The target is a DUF2188 domain-containing protein from Halodesulfovibrio.

Target sequence: MQYHIHIKKMASGDYEVHKENCEWCPPQDQLLPVGEFPTAEEALKSAKKQFPEANGCHHCLPDHYKLR

Starting antibody Fv, with heavy (HC) and light (LC) chains each numbered sequentially: VH: QVQLPESGPRLVKPSETLSLTCSVSGESIEDNEFIGTWIRQHPGKGLEWIGNIFFKRFTRYSPSLKTRLTISIDTSKNQFYLRLNSATAADTAVYYCARSAVDSDDDIEDDKKKGVWGQGTTVTVSS VL: DIVMTQSPLSLPVTPGEPASISCRSSQSLVQHRGKSYLDWYLQKPGQSPQLLIYLASNRASGVPDRFSGSGSGTYFTLKISRVEAEDVGVYYCMQKGYVPRTFGQGTKVEIK

The two are predicted to dock like this:
Amino acid sequence: MQYHIHIKKMASGDYEVHKENCEWCPPQDQLLPVGEFPTAEEALKSAKKQFPEANGCHHCLPDHYKLR
Amino acid sequence: QVQLPESGPRLVKPSETLSLTCSVSGESIEDNEFIGTWIRQHPGKGLEWIGNIFFKRFTRYSPSLKTRLTISIDTSKNQFYLRLNSATAADTAVYYCARSAVDSDDDIEDDKKKGVWGQGTTVTVSS
Amino acid sequence: DIVMTQSPLSLPVTPGEPASISCRSSQSLVQHRGKSYLDWYLQKPGQSPQLLIYLASNRASGVPDRFSGSGSGTYFTLKISRVEAEDVGVYYCMQKGYVPRTFGQGTKVEIK
Repeated sequence: MQYHIHIKKMASGDYEVHKENCEWCPPQDQLLPVGEFPTAEEALKSAKKQFPEANGCHHCLPDHYKLR
Repeated sequence: QVQLPESGPRLVKPSETLSLTCSVSGESIEDNEFIGTWIRQHPGKGLEWIGNIFFKRFTRYSPSLKTRLTISIDTSKNQFYLRLNSATAADTAVYYCARSAVDSDDDIEDDKKKGVWGQGTTVTVSS
Repeated sequence: DIVMTQSPLSLPVTPGEPASISCRSSQSLVQHRGKSYLDWYLQKPGQSPQLLIYLASNRASGVPDRFSGSGSGTYFTLKISRVEAEDVGVYYCMQKGYVPRTFGQGTKVEIK
């Protein structure tokens, strides 16, 4: 599964990670690829290397969304 | 107020490089929220998006132009640039630079910065 | 590329009357947090485009409240409640959710 990170830092301080098929996907010109991963957990671990504030999208990754 | 005048040669010969400068005033282009954009308008036609350059030099290009296109930024001069190689008559247009916003539900961007365009500069590609 | 289709392409108006312009996208523009990534611009004669409406329904700063945007998904409407002479020009919708960003063909609004 391909994952992307939204380069807009949210008001919460988070950078949102999305699945490639997220229905609420951010504008394509604001996405950076995280890569292909078998699990969202691995995708988030990879995203946090560059963006420590990476958080799952509430819509497509609800099990990895941390409420502030 | 944010202003974005375009400058560069108005006549370009076929096969040569079209080069334009957008000079930004009224804000720093090192801003995390800054998105510099190039758009063109062909004679008697509508608008065509060329590409963006983001904070820290991330770029996105129109797929139709990508192989010929470079957008770059010089934060010390508060300028960003368009370079389009191998120009043809089809590249004749009015070229605009613009400031785009990073839009979302929790976007706190100043509304006065949204959708600001330069005055446009006409570039003719002719032999 | 996402095709943006405007209707009508020419709109003669009488000052004081309402006007309505539609914009249809070839696919849904509902994206981040349920917002439709659709803007409206006005290009007055001899000028560069100016933003009127962003994210389908939000008026840009300094835009009179006679302008309103509505719609979601694939169908959008710009309304002018009472047209004034200074409202003439070409109106464009633009989608900004997908690469490349694409514009409608434009609607030329002019006084009868």

Every structure and outcome here is a computed prediction, and none has been confirmed by experiment.

## Trial 1: three loops

How does HC p.Ile35Val / HC p.Asp106Glu / LC p.Gly97Arg look for binding? Unremarkable: predicted binding is about unchanged, so the starting design remains the running best.

The longer HC Glu106 keeps target Ala11, hydrogen-bonds to its backbone and reaches Met10, while HC Val35 loses a faint touch on target Gln30. LC 97 holds target Gln28 through its backbone either way. Elsewhere, LC His32 loses hydrogen bonds to target Glu16 and Cys25, perhaps offsetting the gains.

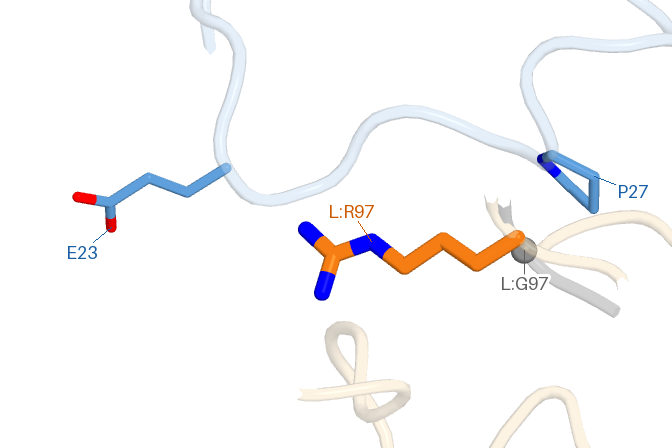
LC p.Gly97Arg, with the old side chain in gray, the new in orange, and target Glu23 and Pro27 in blue. Each close-up shows one of several predicted models, with close polar atoms joined by dashes; the text goes by what most predictions agree on, which may be fewer bonds.

## Trial 2: CDR-H2 and CDR-L3

Does HC p.Phe58Met / HC p.Arg60Asp / LC p.Tyr98Pro gain or lose affinity? It is predicted to lose affinity, and is dropped.

The variant cannot be placed reliably on the target. In the running best, HC Phe58 rests on target Leu32, LC Tyr98 on Gln28, and HC Arg60 lies against Asp29 while bonding to the Leu31 backbone. Putting one acid beside another is a plausible culprit.

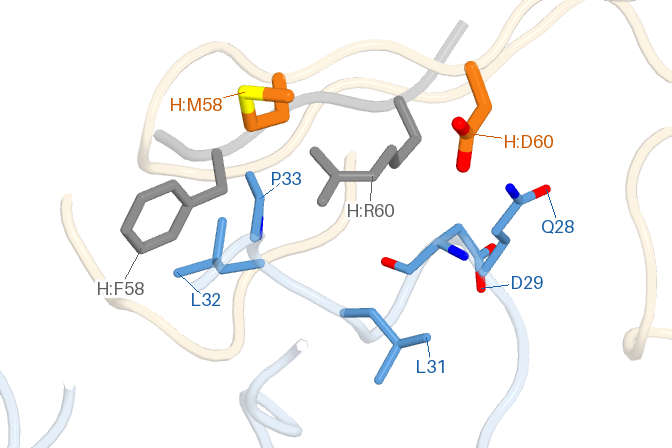
HC p.Arg60Asp / HC p.Phe58Met near target Asp29, Leu31 and Leu32.

## Trial 3: two light-chain rings

Would LC p.His32Gly / LC p.Tyr98Arg bind weaker than the running best, or stronger? Probably neither: the predictions are roughly equal, and the swaps are set aside.

LC Gly32 gives up histidine's contacts with target Met10, Glu16 and Pro26 but keeps the backbone bond to Cys25. LC Arg98 lies against target Gln28 as tyrosine did. Both rings seem dispensable, though new HC Phe58 contacts with target Gln50 and Phe51 may compensate.

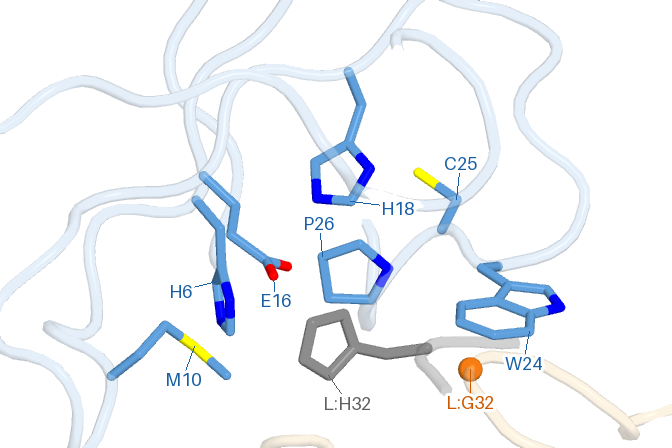
LC p.His32Gly near target Met10, Glu16, Cys25 and Pro26.

## Trial 4: CDR-L1 and CDR-L3

Keep, cut or indifferent on LC p.Gly34Arg / LC p.Tyr98Phe? Indifferent: modelled binding is flat, and the running best stands.

LC Arg34 settles against target Trp24, which glycine only brushed. LC Phe98, lacking tyrosine's hydroxyl, now just grazes target Gln28. The two changes may cancel.

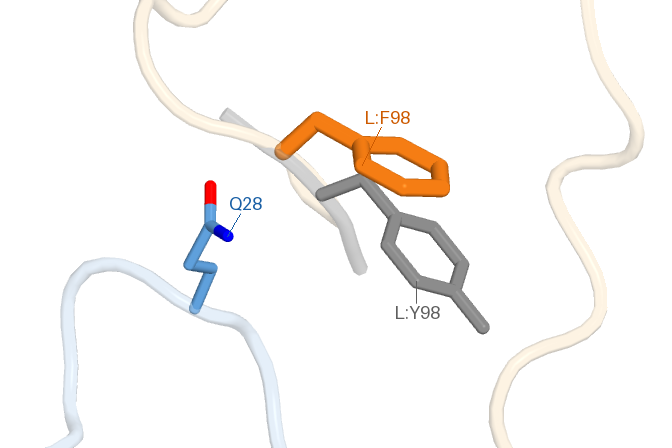
LC p.Tyr98Phe beside target Gln28.

## Trial 5: two phenylalanines

Does binding drop with HC p.Phe54Arg / HC p.Phe58Leu? No, it is predicted to hold steady, and neither swap is kept.

In CDR-H2, HC Phe54 covers target Ile7, Asp29 and Gln30. Arginine instead donates hydrogen bonds to the backbone of Gln28, Asp29 and Leu31. HC Arg60 loses its hold on that same stretch, so one arginine may simply displace the other. The smaller HC Leu58 scarcely reaches target Leu32.

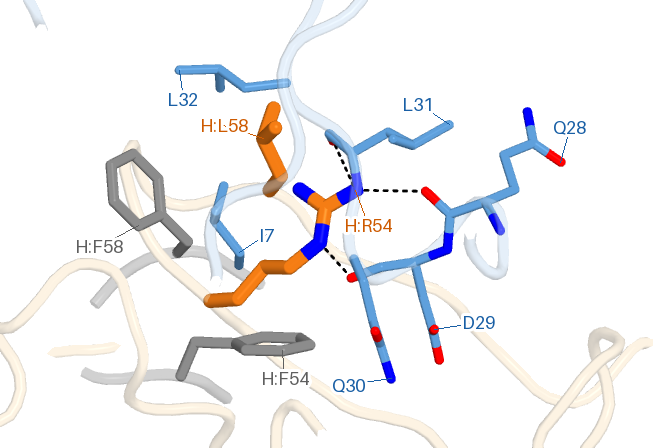
HC p.Phe54Arg / HC p.Phe58Leu with target Ile7 and Gln28 through Leu32.

## Trial 6: HC 60 and LC 97

Up, down or flat after HC p.Arg60Lys / LC p.Gly97Val? Predicted binding is flat, so nothing carries forward.

HC Lys60 preserves arginine's charge and its contacts with target Asp29 and Leu31. LC Val97 keeps the bond to target Gln28, which needs only backbone atoms. HC Asp106 slips off target Ala11 at no apparent cost.

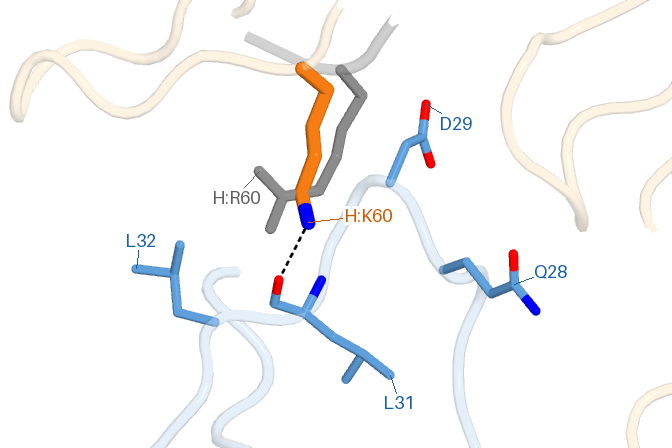
HC p.Arg60Lys near target Asp29 and Leu31.

## Trial 7: two acids and a tyrosine

How does HC p.Asp106Leu / HC p.Asp107Trp / LC p.Tyr37Pro look for binding? Poor: predicted binding deteriorates, and the variant is discarded.

No trustworthy complex emerges. The CDR-H3 swaps remove an aspartate touching target Ala11 and another salt-bridged to Lys8. LC Pro37 removes the ring resting on target Pro27, a surface well suited to aromatics. Any of these could be responsible.

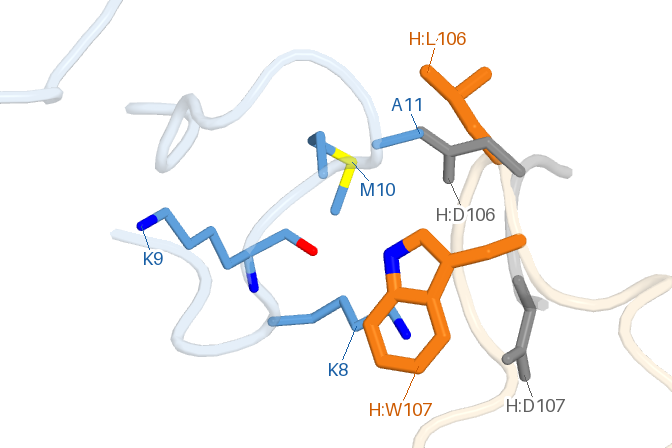
HC p.Asp107Trp / HC p.Asp106Leu laid onto the earlier design's pose, near target Lys8 through Ala11.

## Trial 8: CDR-H3 and the light chain

Does HC p.Val102Thr / LC p.His32Tyr / LC p.Tyr98Glu gain or lose affinity? It loses predicted affinity and goes no further.

Its position on the target is uncertain. Threonine adds polarity where HC Val102 leans on target Lys8. Tyrosine may crowd the spot LC His32 fills among target Met10, Glu16 and Pro26. LC Glu98 replaces a ring on target Gln28 with an acid, possibly too close to Asp29.

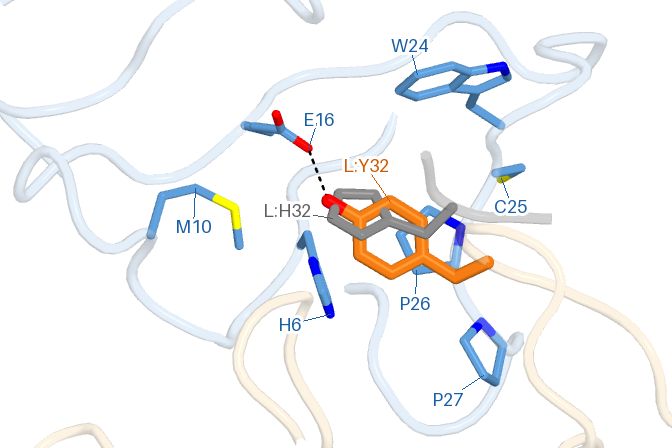
LC p.His32Tyr near target Met10, Glu16 and Pro26.

## Trial 9: a threonine and two lysines

Would HC p.Val102Thr / LC p.Gly34Lys / LC p.Tyr37Lys bind weaker or stronger? Weaker, the prediction suggests, so the running best stays.

Again there is no dependable pose. LC 34, beside target Trp24, accepted arginine earlier, so lysine there seems the lesser suspect. Losing HC Val102 against target Lys8, or LC Tyr37 against Pro27, now features in a second setback each.

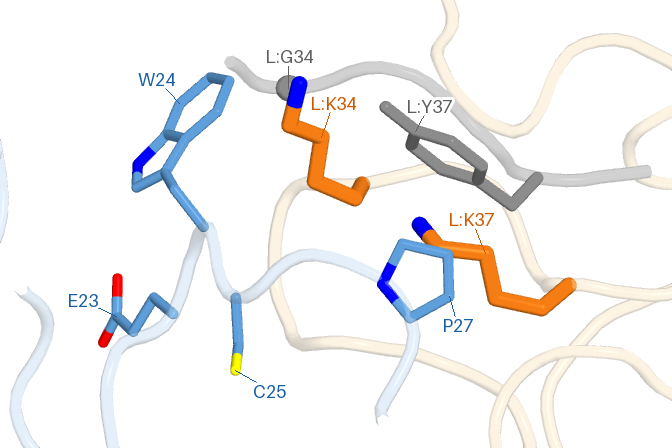
LC p.Tyr37Lys / LC p.Gly34Lys near target Trp24 and Pro27.

## Trial 10: three larger side chains

Keep, cut or indifferent on HC p.Phe54Arg / LC p.Arg33Trp / LC p.Gly97Met? Cut: predicted binding worsens.

The model finds no convincing fit. HC Arg54 was tolerated near target Asp29 before, and LC 97 has held Gln28 with other side chains. Suspicion falls on the bulky LC Trp33, which replaces a salt bridge to target Glu16, but it is not tested alone.

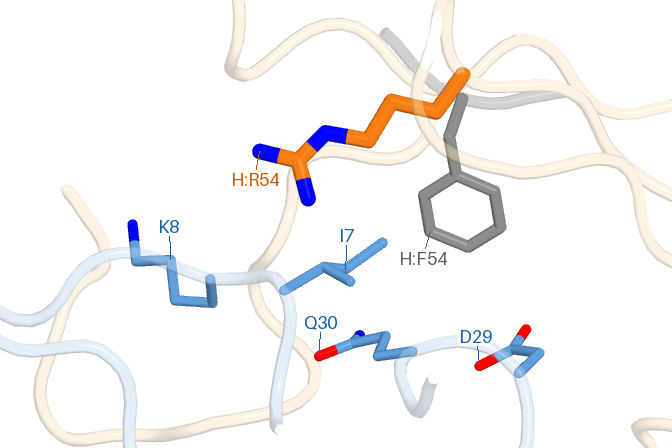
HC p.Phe54Arg laid onto the earlier design's pose, near target Ile7, Asp29 and Gln30.

## Trial 11: HC 102, LC 34 and LC 101

Does binding drop with HC p.Val102Asp / LC p.Gly34Val / LC p.Arg101Lys? Yes, it is predicted to drop, and the swaps are discarded.

Without a credible pose, the cause stays open. HC Asp102 could pair with target Lys8 but sacrifices nonpolar contact. LC Val34 restricts a flexible glycine position near target Trp24. LC Lys101 keeps the charge of the arginine that bridges to target Asp29, though with shorter reach.

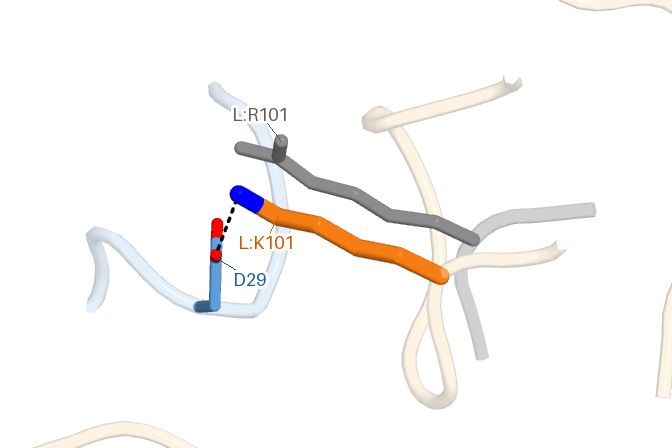
LC p.Arg101Lys beside target Asp29.

## Trial 12: two arginines

Up, down or flat after HC p.Arg60Phe / LC p.Arg33Asn? Down, by prediction, leaving the running best in place.

The binding arrangement is unresolved. Both swaps remove a positive charge facing a target acid, Asp29 for HC 60 and Glu16 for LC 33. Phenylalanine's ring also cannot hydrogen-bond to the target's Leu31 backbone.

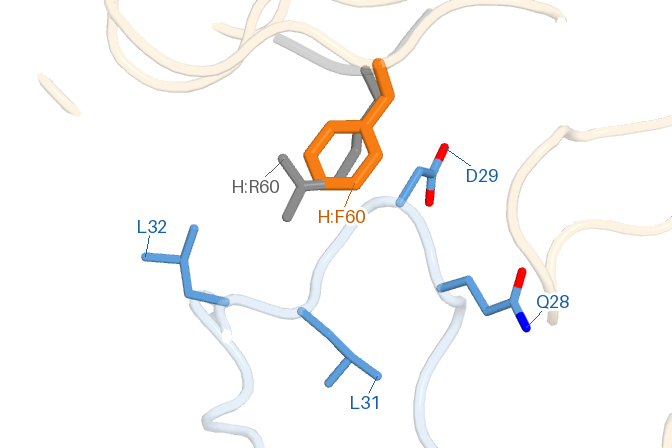
HC p.Arg60Phe laid onto the earlier design's pose, near target Asp29 and Leu31.

## Trial 13: CDR-H2 and CDR-H3

How does HC p.Asn52Asp / HC p.Val102Trp / HC p.Asp106Ser look for binding? Poor: computed binding deteriorates, and nothing is kept.

This complex is also too uncertain to read. HC Asn52 hydrogen-bonds to target Asp29, which an aspartate would probably repel. Tryptophan may be too large for HC Val102's place against target Lys8, and HC Ser106 shortens the side chain touching Ala11.

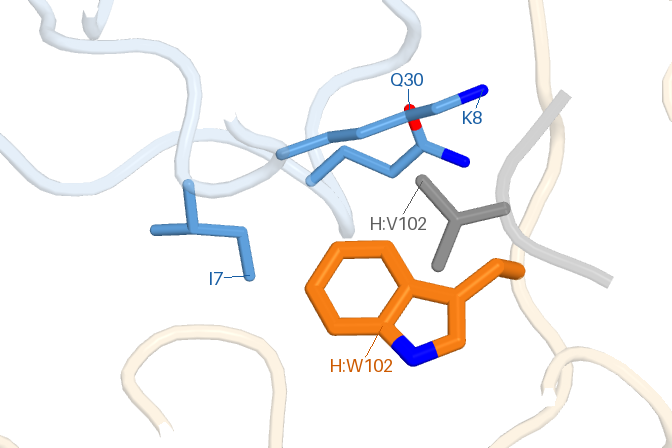
HC p.Val102Trp near target Ile7, Lys8 and Gln30.

## Trial 14: like for like

Does HC p.Glu33Asp / HC p.Arg60Lys gain or lose affinity? It gains predicted affinity and becomes the running best.

The contacts don't explain why. In CDR-H1, the shorter HC Asp33 trades a salt bridge with target Lys8 for a glancing touch. HC Lys60 keeps the bond to target Leu31 but leaves Asp29, and LC Arg33 loses its bridge to target Glu16.

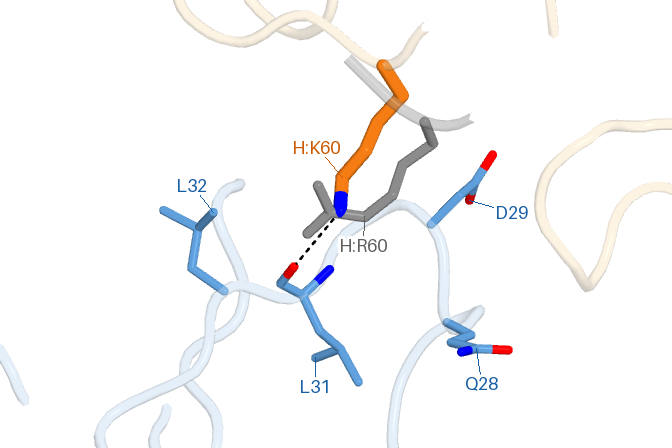
HC p.Arg60Lys near target Gln28, Asp29, Leu31 and Leu32.

## Trial 15: HC 54 and LC 31

Would HC p.Phe54Leu / LC p.Gln31Arg bind weaker or stronger? Stronger, according to the prediction, and both swaps join the running best.

HC Leu54 keeps target Gln30 but releases Ile7 and Asp29. LC 31's hydrogen bond moves from the backbone of target Gln28 to that of Pro26. Arginine suits exposed backbone carbonyls, but the credit belongs to the pair.

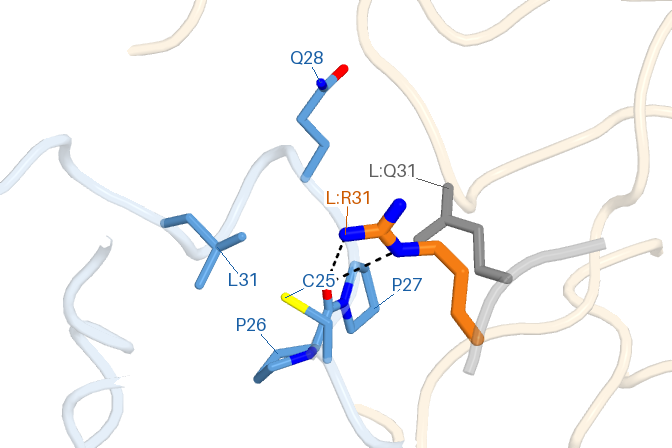
LC p.Gln31Arg near target Cys25 through Gln28.

## Trial 16: three tyrosines

Keep, cut or indifferent on HC p.Phe55Tyr / HC p.Lys60Tyr / LC p.Lys96Tyr? Cut: modelled binding worsens.

HC 55 moves from target Ile7 and Lys8 to Leu32 and Phe51. HC Tyr60 keeps Asp29 and Leu31 and adds Gln28, while LC 96 still only skims target Pro27 and Asp29. Removing two positive charges near Asp29 may outweigh the new contacts. HC Val102 also loses a backbone bond to target Gln30.

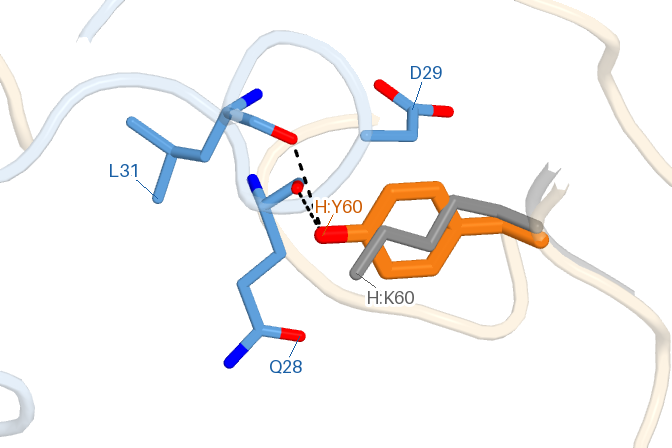
HC p.Lys60Tyr with the old binder laid onto the new pose, near target Gln28, Asp29 and Leu31.

## Trial 17: HC 55, HC 105 and LC 97

Does binding drop with HC p.Phe55Ser / HC p.Asp105Pro / LC p.Gly97Leu? No, predicted binding climbs, making this the running best.

The binder shifts on the target. HC Ser55 lets go of target Ile7 and Lys8, while HC Asp33 and HC Ile35 pick up Ile7. HC Pro105 rests on target His6 and Lys8, where aspartate made no lasting contact. LC Leu97 keeps the bond to target Gln28 and adds packing on Pro27. The new nonpolar contacts plausibly help.

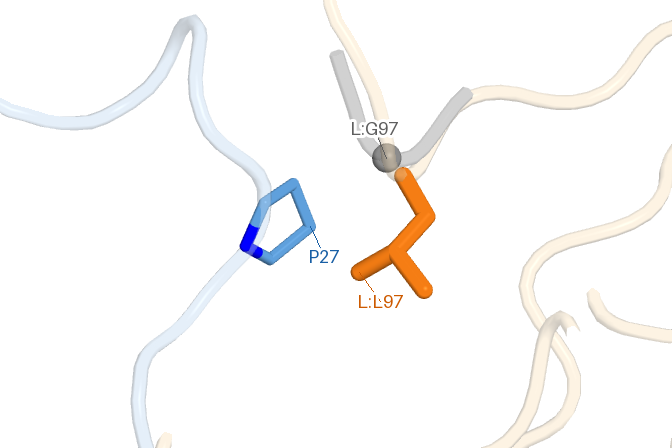
LC p.Gly97Leu beside target Pro27.

## Trial 18: smaller light-chain residues

Up, down or flat after LC p.His32Gly / LC p.Arg33Ser / LC p.Arg101Asn? Predicted binding goes up, and all three swaps are kept.

LC Gly32 exchanges contact with target Trp24 for a backbone bond to Glu23. LC Ser33 stays on Trp24. The arginines' salt bridges to target Glu16 and Asp29 both go, but HC Lys60 returns to Asp29, HC Ala101 bonds to Gln30 and HC Asp103 meets Pro27. Smaller side chains may let CDR-H3 settle more snugly.

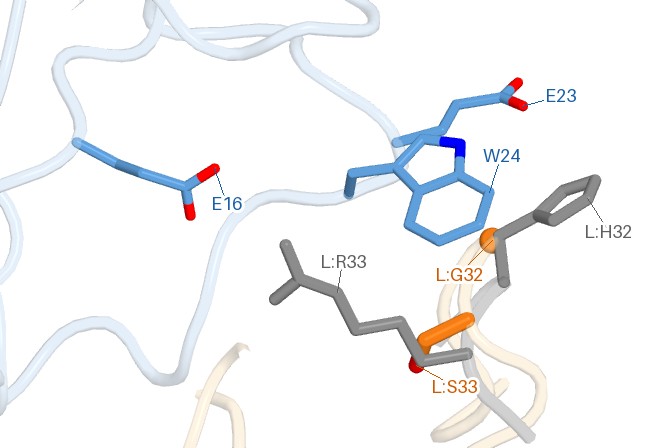
LC p.His32Gly / LC p.Arg33Ser near target Glu16, Glu23 and Trp24.

## What the target wants

The overall best design combines the swaps from trials 14, 15, 17 and 18. It is predicted to bind far better than the start, with a confidently modelled interface.

Its sequence: VH: QVQLPESGPRLVKPSETLSLTCSVSGESIEDNDFIGTWIRQHPGKGLEWIGNILSKRFTKYSPSLKTRLTISIDTSKNQFYLRLNSATAADTAVYYCARSAVDSPDDIEDDKKKGVWGQGTTVTVSS VL: DIVMTQSPLSLPVTPGEPASISCRSSQSLVRGSGKSYLDWYLQKPGQSPQLLIYLASNRASGVPDRFSGSGSGTYFTLKISRVEAEDVGVYYCMQKLYVPNTFGQGTKVEIK

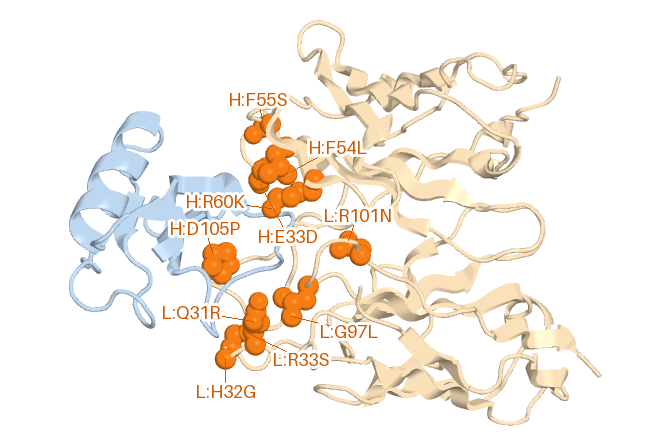
The final complex, with the target in pale blue, the binder in pale orange and side chains that differ from the start as orange spheres.

The predictions favor a binder that grips the target loop from Glu23 to Gln30, often backbone to backbone, as LC Gly32 and LC Leu97 do. Target Pro27 takes nonpolar cover from LC Tyr37 and LC Leu97. Target Asp29 suits a hydrogen-bond donor at HC 52 and a positive charge at HC 60.

Around target Ile7 and Lys8, the predictions favor compact nonpolar side chains (HC Ile35, Leu54, Val102 and Pro105), with HC Asp33 forming a salt bridge to Lys8 in the final pose. HC Phe58 covers target Leu32 and Pro33.

Avoid acids near target Asp29, and be wary of replacing HC Val102 or LC Tyr37, or of aromatics at HC 60. Every such variant had weaker predicted binding, though always alongside other swaps. The salt bridges from LC 33 and LC 101 appear expendable: the best design has small polar residues at both.